Our target is a bacterial cold-shock domain (CSD) protein: MTGTVKKIIREKGFGFITPDDGSDDVFFHRGSLAPRVEFDGINEGDTVQFQTRRGEKGPVAFDLKLR

We start from this 89-residue minibinder: SLRAMRERQLVLDLITKLLDTIEEVVQANAKSSDREGLKRRIRARLAAIAEEFVGKTLSERVKQEIRQIAQELMKGVRDGDFYDEYLNQ

Predicted complex (target, then binder):
Amino acid sequence: MTGTVKKIIREKGFGFITPDDGSDDVFFHRGSLAPRVEFDGINEGDTVQFQTRRGEKGPVAFDLKLR
Amino acid sequence: SLRAMRERQLVLDLITKLLDTIEEVVQANAKSSDREGLKRRIRARLAAIAEEFVGKTLSERVKQEIRQIAQELMKGVRDGDFYDEYLNQ
Repeated sequence: MTGTVKKIIREKGFGFITPDDGSDDVFFHRGSLAPRVEFDGINEGDTVQFQTRRGEKGPVAFDLKLR
Repeated sequence: SLRAMRERQLVLDLITKLLDTIEEVVQANAKSSDREGLKRRIRARLAAIAEEFVGKTLSERVKQEIRQIAQELMKGVRDGDFYDEYLNQ
């Protein structure tokens, strides 16, 4: 799925994405990025591709990469 | 390798569990006036979860990564970074 980076908190290594399909914001952490994707290269407003893991409650993005 | 896949899955499971815990506690206490007490309670639960996951691996590198991720999310809780995302949804 795709979305737009809403917020990045660089010193803590995480951020939030607004999905294009209008679903609730998705959390990501630098540990969930796709291989060779650098956290420091991701900026607020970037379009990203990611998969979500719908576990117990909230969605978490993984394999996140720039589009 | 099978080991590398298991370790990545463990880290993704950790991140999912930590976030689920933050959301559950924040939502359960949405009307609490003691926000600092809530933050302390959440951080204590995140620390406990991290140590549970540390016990699931023998890799010292992965143990350090687990603790680092938990500390980063605990800092987010301390600074209120999740309240806007979870109380306004």

The site centers on the target's strands, where Phe14, Phe16, Phe27, His29, Val60 and Phe62 form a largely aromatic surface bordered by Lys12, Arg30 and Arg53. The binder meets it with helices 1, 3 and 4. Every structure and outcome here is computed, and none is measured.

## Mutant 1

We begin with Gln9Asp/Leu19Tyr/Asp81Val. In helix 1, Gln9 grazes target Arg53 and Leu19 rests on target Phe27 and Val60. In helix 4, Asp81 meets target Ile9 and Phe14 and pairs with Lys12. Relative to the start, the predicted association is far weaker. No reliable pose emerges to explain why, so the start remains the parent sequence, the one we build on.

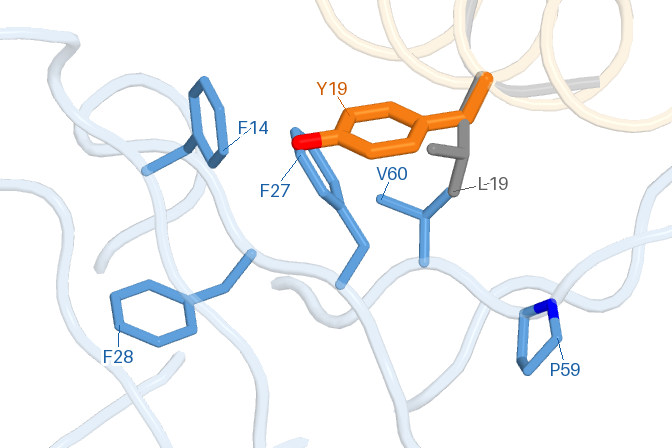
Leu19Tyr laid onto the earlier pose, with the old side chain gray, the new one orange, and target residues including Phe27 and Val60 blue. Only one of the repeated predictions is pictured each time, with dashes for its possible hydrogen bonds; the discussion ignores those that don't recur across predictions.

## Mutant 2

Glu85Phe replaces a helix 4 glutamate that pairs with target Lys6, touches Phe16 and lies near Asp25. Predicted affinity rises, and this becomes the parent sequence. The ring lies against target Phe16, Asp25 and Val26, probably improving packing while removing a repulsion between acids.

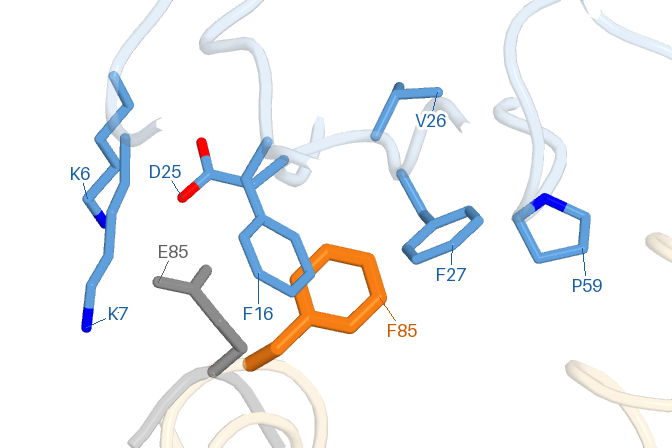
Glu85Phe beside target Lys6, Phe16, Asp25 and Val26.

## Mutant 3

Leu12Val/Phe85Ser changes that ring along with a helix 1 leucine resting on target Ser32 and Phe62. The binder is predicted to fall far short of the parent sequence. It docks differently, with Val12 on target Phe16 and Ser85 lacking a lasting partner, which suggests that one or both larger side chains anchor the pose.

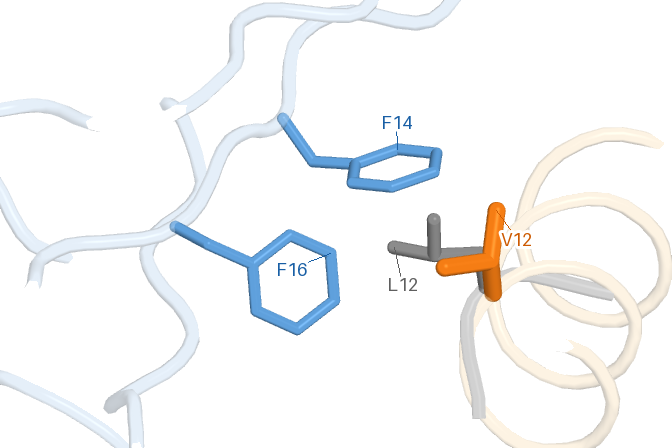
Leu12Val near target Phe14 and Phe16, with the old binder laid onto the new pose.

## Mutant 4

Thr16Ser trims a helix 1 residue that only brushes target Arg53, Val60 and Phe62. The modelled association hardly changes, and we keep threonine. Serine makes the same light contacts, so the methyl group seems to add little.

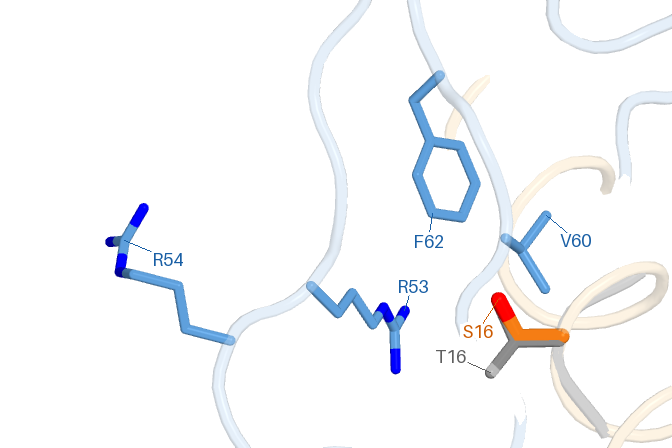
Thr16Ser facing target Arg53, Val60 and Phe62.

## Mutant 5

Arg8Lys alters the helix 1 partner of target Asp63. Expected affinity is about the same, and arginine stays. Lysine merely grazes target Leu33, and binder Leu12 leaves target Ser32. The lost salt bridge is apparently worth little.

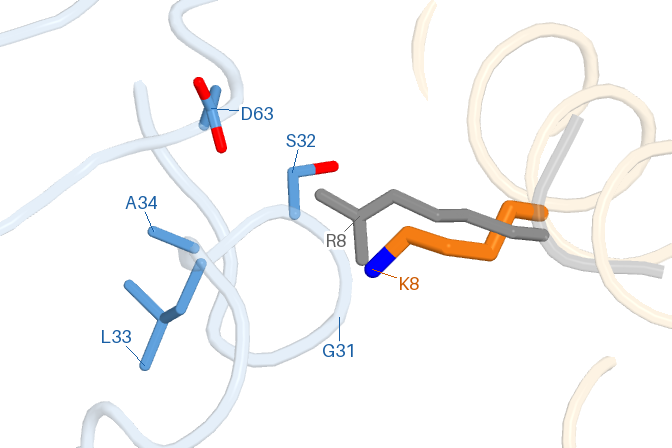
Arg8Lys near target Leu33 and Asp63.

## Mutant 6

Glu72Tyr takes us to helix 3, where the glutamate touches target Lys12, hydrogen-bonds to His29 and forms a salt bridge with Arg30. The mutant is predicted to underperform the parent sequence by a wide margin. Its placement is uncertain, but a bulky neutral ring plausibly fits poorly among these polar and basic partners.

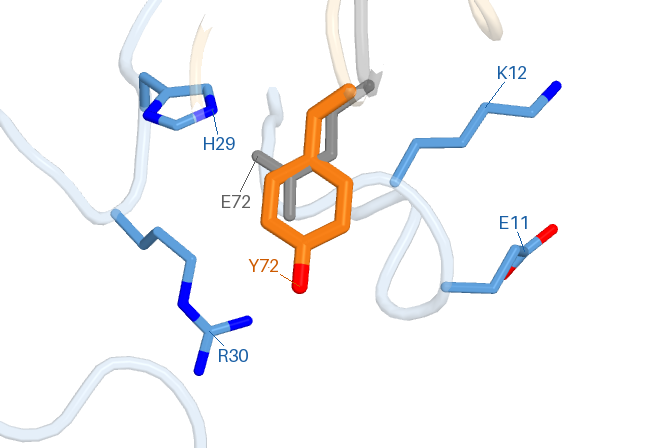
Glu72Tyr among target Lys12, His29 and Arg30.

## Mutant 7

Thr16Glu/Glu23Ala changes two helix 1 residues: Thr16, just within reach of target Arg53, and Glu23, which has no consistent partner. The pair strengthens the predicted association, and both carry forward. Glu16 now lies along target Arg53 and forms a salt bridge with it. That may help, though we cannot separate the two mutations.

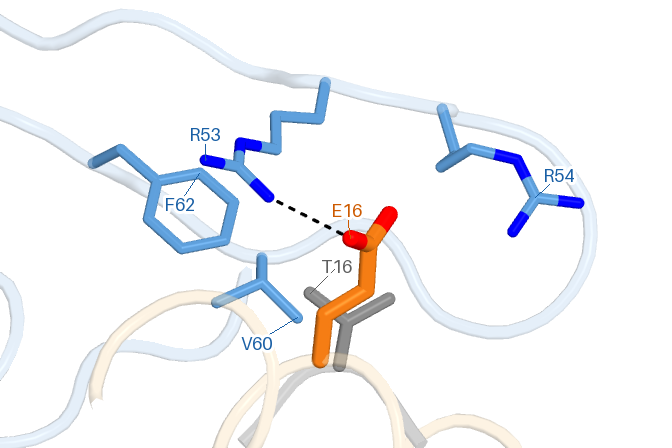
Thr16Glu beside target Arg53, Val60 and Phe62.

## Mutant 8

Phe82Leu replaces a helix 4 ring that sits on target Phe14 and Phe27. Computed affinity is higher, so leucine joins the parent sequence. It keeps both partners and adds target Phe16, while binder Phe85 loses a contact with target Phe27. Perhaps the branched side chain nestles more easily among the rings.

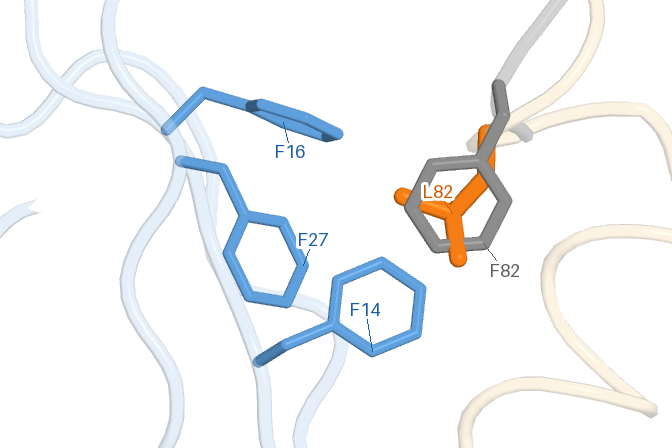
Phe82Leu against target Phe14, Phe16 and Phe27.

## Mutant 9

Now take Ile69Asn/Asp79Glu in helix 3, where Ile69 leans on target His29 and Asp79 pairs with target Lys12. The prediction puts this binder far behind the parent sequence. Both positions keep their partners, but contacts elsewhere disappear, including the salt bridge from binder Glu65 to target Arg30. Either mutation might disturb how the helix sits.

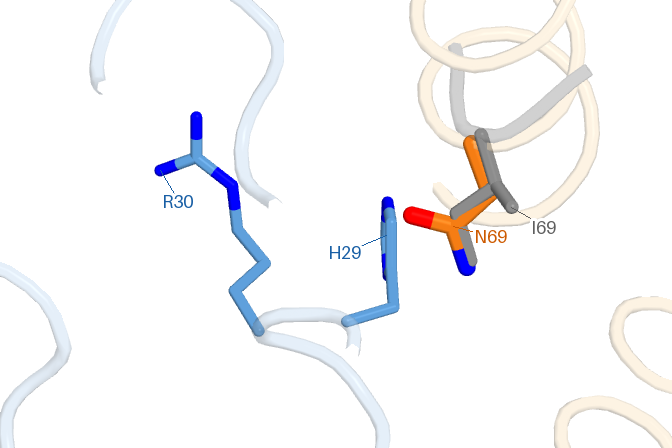
Ile69Asn beside target His29 and Arg30.

## Mutant 10

Glu72Asp/Leu73Val/Asp81Phe changes the acids paired with target Arg30 and Lys12, plus a helix 3 leucine covering target Phe14 and Phe27. The modelled association weakens. Asp72 keeps the glutamate's partners, but Val73 scarcely reaches target Phe27, and Phe81 meets target Lys7 and Ile9 with no salt bridge. Thinner packing and the lost charge are both plausible causes.

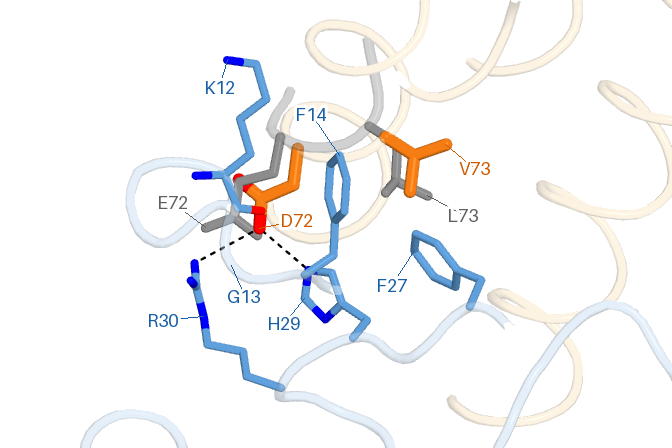
Glu72Asp/Leu73Val facing target Phe14, Phe27, His29 and Arg30.

## Mutant 11

Leu19Ile/Asp81Glu revisits the leucine on target Phe27 and Val60 and the aspartate by target Ile9, Lys12 and Phe14. Predicted affinity goes up, and we keep both mutations. Ile19 adds target Gly58, while Glu81 retains its salt bridge and now also lies against target Lys12. Together they seem to refine the fit while preserving the chemistry.

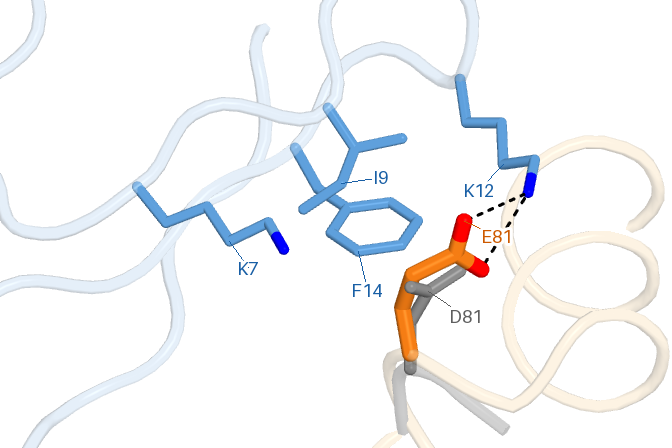
Asp81Glu beside target Ile9, Lys12 and Phe14.

## Mutant 12

Glu81Pro replaces that new partner of target Lys12. With proline in place, the binder is expected to do far worse than the parent sequence. Pro81 touches target Gly31 instead, and helix 1 loses contacts too. Proline removes the charge and may also distort helix 4.

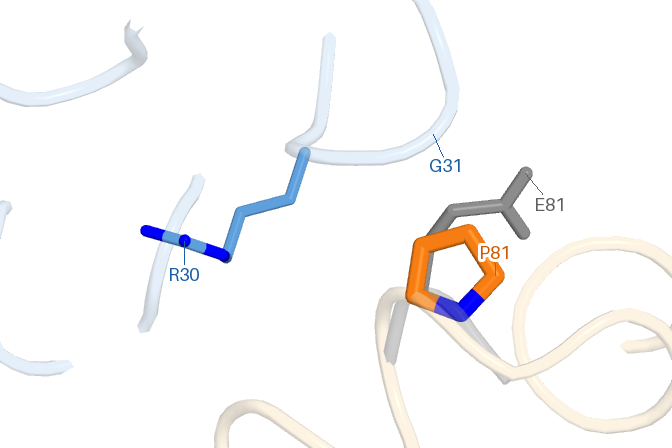
Glu81Pro near target Arg30 and Gly31, with the old binder laid onto the new pose.

## Mutant 13

Leu12Phe/Phe85Leu swaps the leucine on target Ser32 and Phe62 with the ring on target Phe16 and Asp25. The computed association weakens sharply. The pose shifts, bringing Phe12 to target Ile9, Phe14 and Phe16, and Leu85 to target Arg30. Hydrophobic character alone seems insufficient at one or both positions.

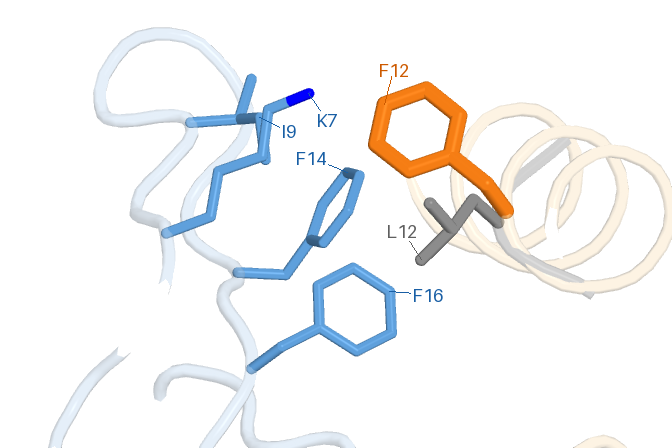
Leu12Phe near target Ile9, Phe14 and Phe16, with the old binder laid onto the new pose.

## Mutant 14

Val11Ile/Glu16Phe/Glu24Thr lies wholly in helix 1, where the old residues respectively brush target Gly31, pair with Arg53 and touch Lys57. Expected affinity increases, and all three enter the parent sequence. The binder's new Phe16 covers target Arg53, Val60 and Phe62, while Ile11 and Thr24 make only glancing contact. Broader packing may outweigh the lost salt bridge, although no mutant isolates it.

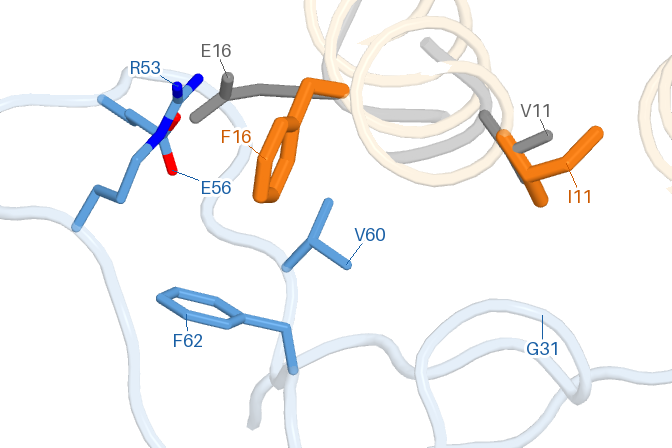
Val11Ile/Glu16Phe with target Gly31, Arg53, Val60 and Phe62.

## Mutant 15

Gly76Lys adds a side chain where helix 3 skims target Lys12 and Phe14. The mutant is predicted to trail the parent sequence badly. We get no dependable pose, but lysine probably crowds this spot and brings like charges together.

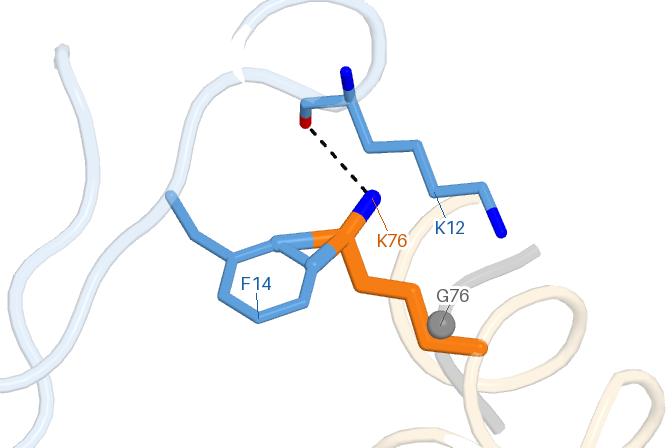
Gly76Lys beside target Lys12 and Phe14.

## Mutant 16

Arg8Met removes an arginine that pairs with target Asp63, touches Pro35 and hydrogen-bonds to the Leu33 backbone. The predicted association is essentially unaltered, and arginine stays. Methionine only grazes target Pro35, again suggesting that these contacts are dispensable.

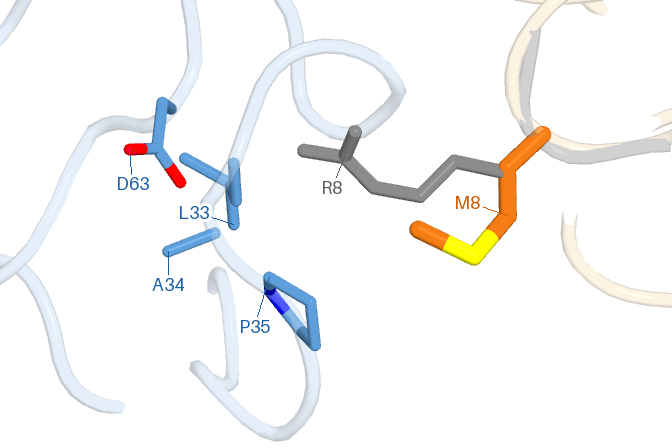
Arg8Met near target Leu33, Pro35 and Asp63.

## Mutant 17

Ile15Glu/Glu72Arg changes a helix 1 isoleucine on target His29, Gly31 and Val60, and the acid paired with target Arg30. Modelled affinity is much lower. Glu15 hydrogen-bonds to target His29 but loses the other packing, and Arg72 sits close to target Arg30. Repulsion, the cost of burying a charge, or both could be responsible.

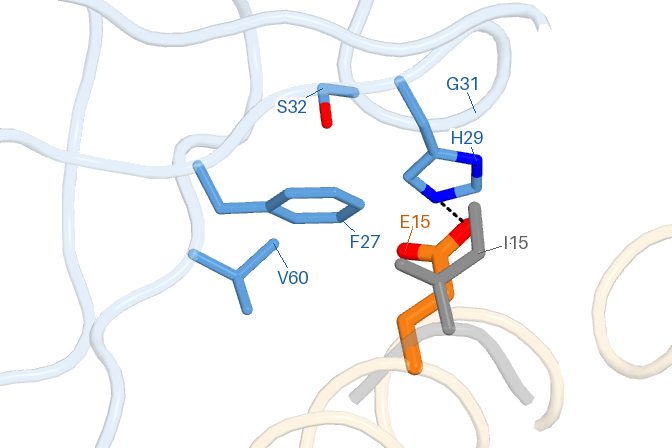
Ile15Glu among target Phe27, His29, Gly31 and Val60.

## Mutant 18

Gln68Asp/Glu72Asp shortens two helix 3 residues, the first brushing target Arg30 and the second paired with it. The binder is predicted to roughly match the parent sequence, which we retain. Although nearby contacts rearrange, Asp72 still engages target Lys12, His29 and Arg30, so charge seems to matter more here than length.

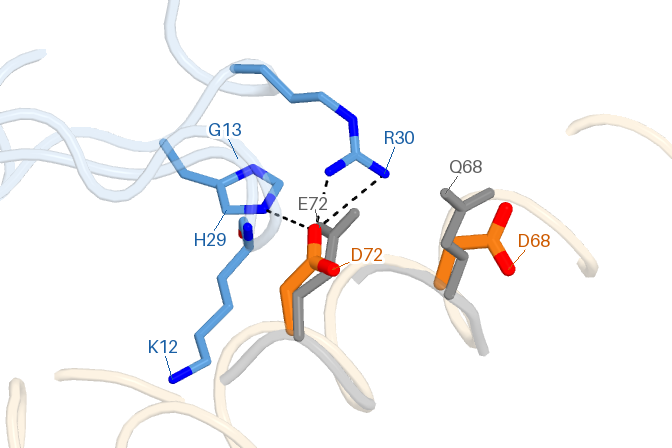
Gln68Asp/Glu72Asp beside target Lys12, His29 and Arg30.

## Mutant 19

Gln27Asp/Glu81Trp changes a helix 1 glutamine grazing target Lys57 and the glutamate paired with target Lys12. Relative to the parent sequence, the computed association is weaker. Asp27 gains a salt bridge to target Lys57, while Trp81 covers target Lys7, Ile9 and Phe14. Losing the Lys12 pairing may outweigh those gains.

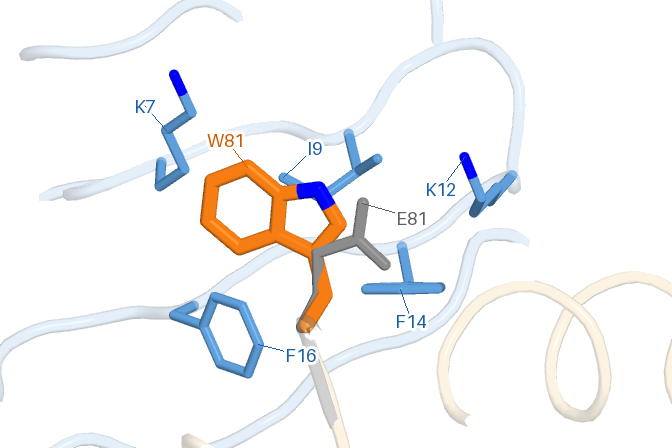
Glu81Trp among target Lys7, Ile9, Lys12 and Phe14.

## What this target wants

The best design overall is mutant 14: SLRAMRERQLILDLIFKLIDTIATVVQANAKSSDREGLKRRIRARLAAIAEEFVGKTLSERVKQEIRQIAQELMKGVRDGELYDFYLNQ

It carries Val11Ile/Thr16Phe/Leu19Ile/Glu23Ala/Glu24Thr/Asp81Glu/Phe82Leu/Glu85Phe. Its interface is modelled with confidence, and it is predicted to bind far better than the start.

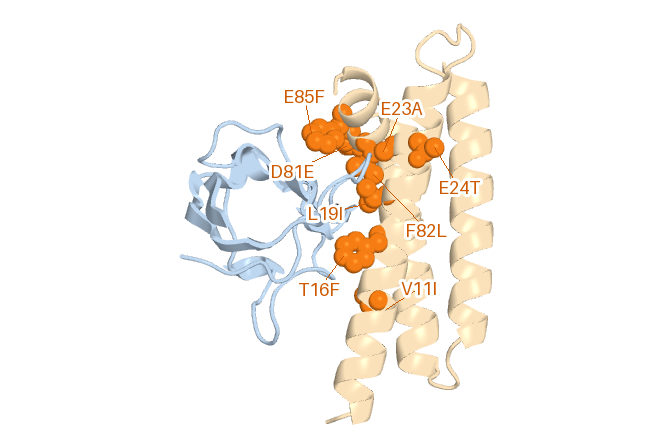
The whole final complex, with the target pale blue, the binder pale orange and side chains that differ from the start as orange spheres.

The predictions favor a closely fitted hydrophobic face over the target's strands. Binder Leu12, Ile15, Phe16 and Ile19 cover the region around target Phe27, Val60 and Phe62, and binder Ile69 rests on target His29. Binder Leu73, Leu82 and Phe85 share the target's Phe14, Phe16 and Phe27 cluster. Single mutations support leucine at 82 and phenylalanine at 85, while the other preferences rest on combined changes.

Around that face, the predictions favor acids: glutamate or aspartate at binder position 72 for target His29 and Arg30, and binder Asp79 and Glu81 for target Lys12. Binder position 8 is forgiving.

They argue against tyrosine at 72, lysine in place of Gly76, and losing the acid at 81. With less certainty about the individual mutations, they also disfavor resizing Leu12, shrinking Leu73 or Phe85, and putting polar side chains at 15 or 69.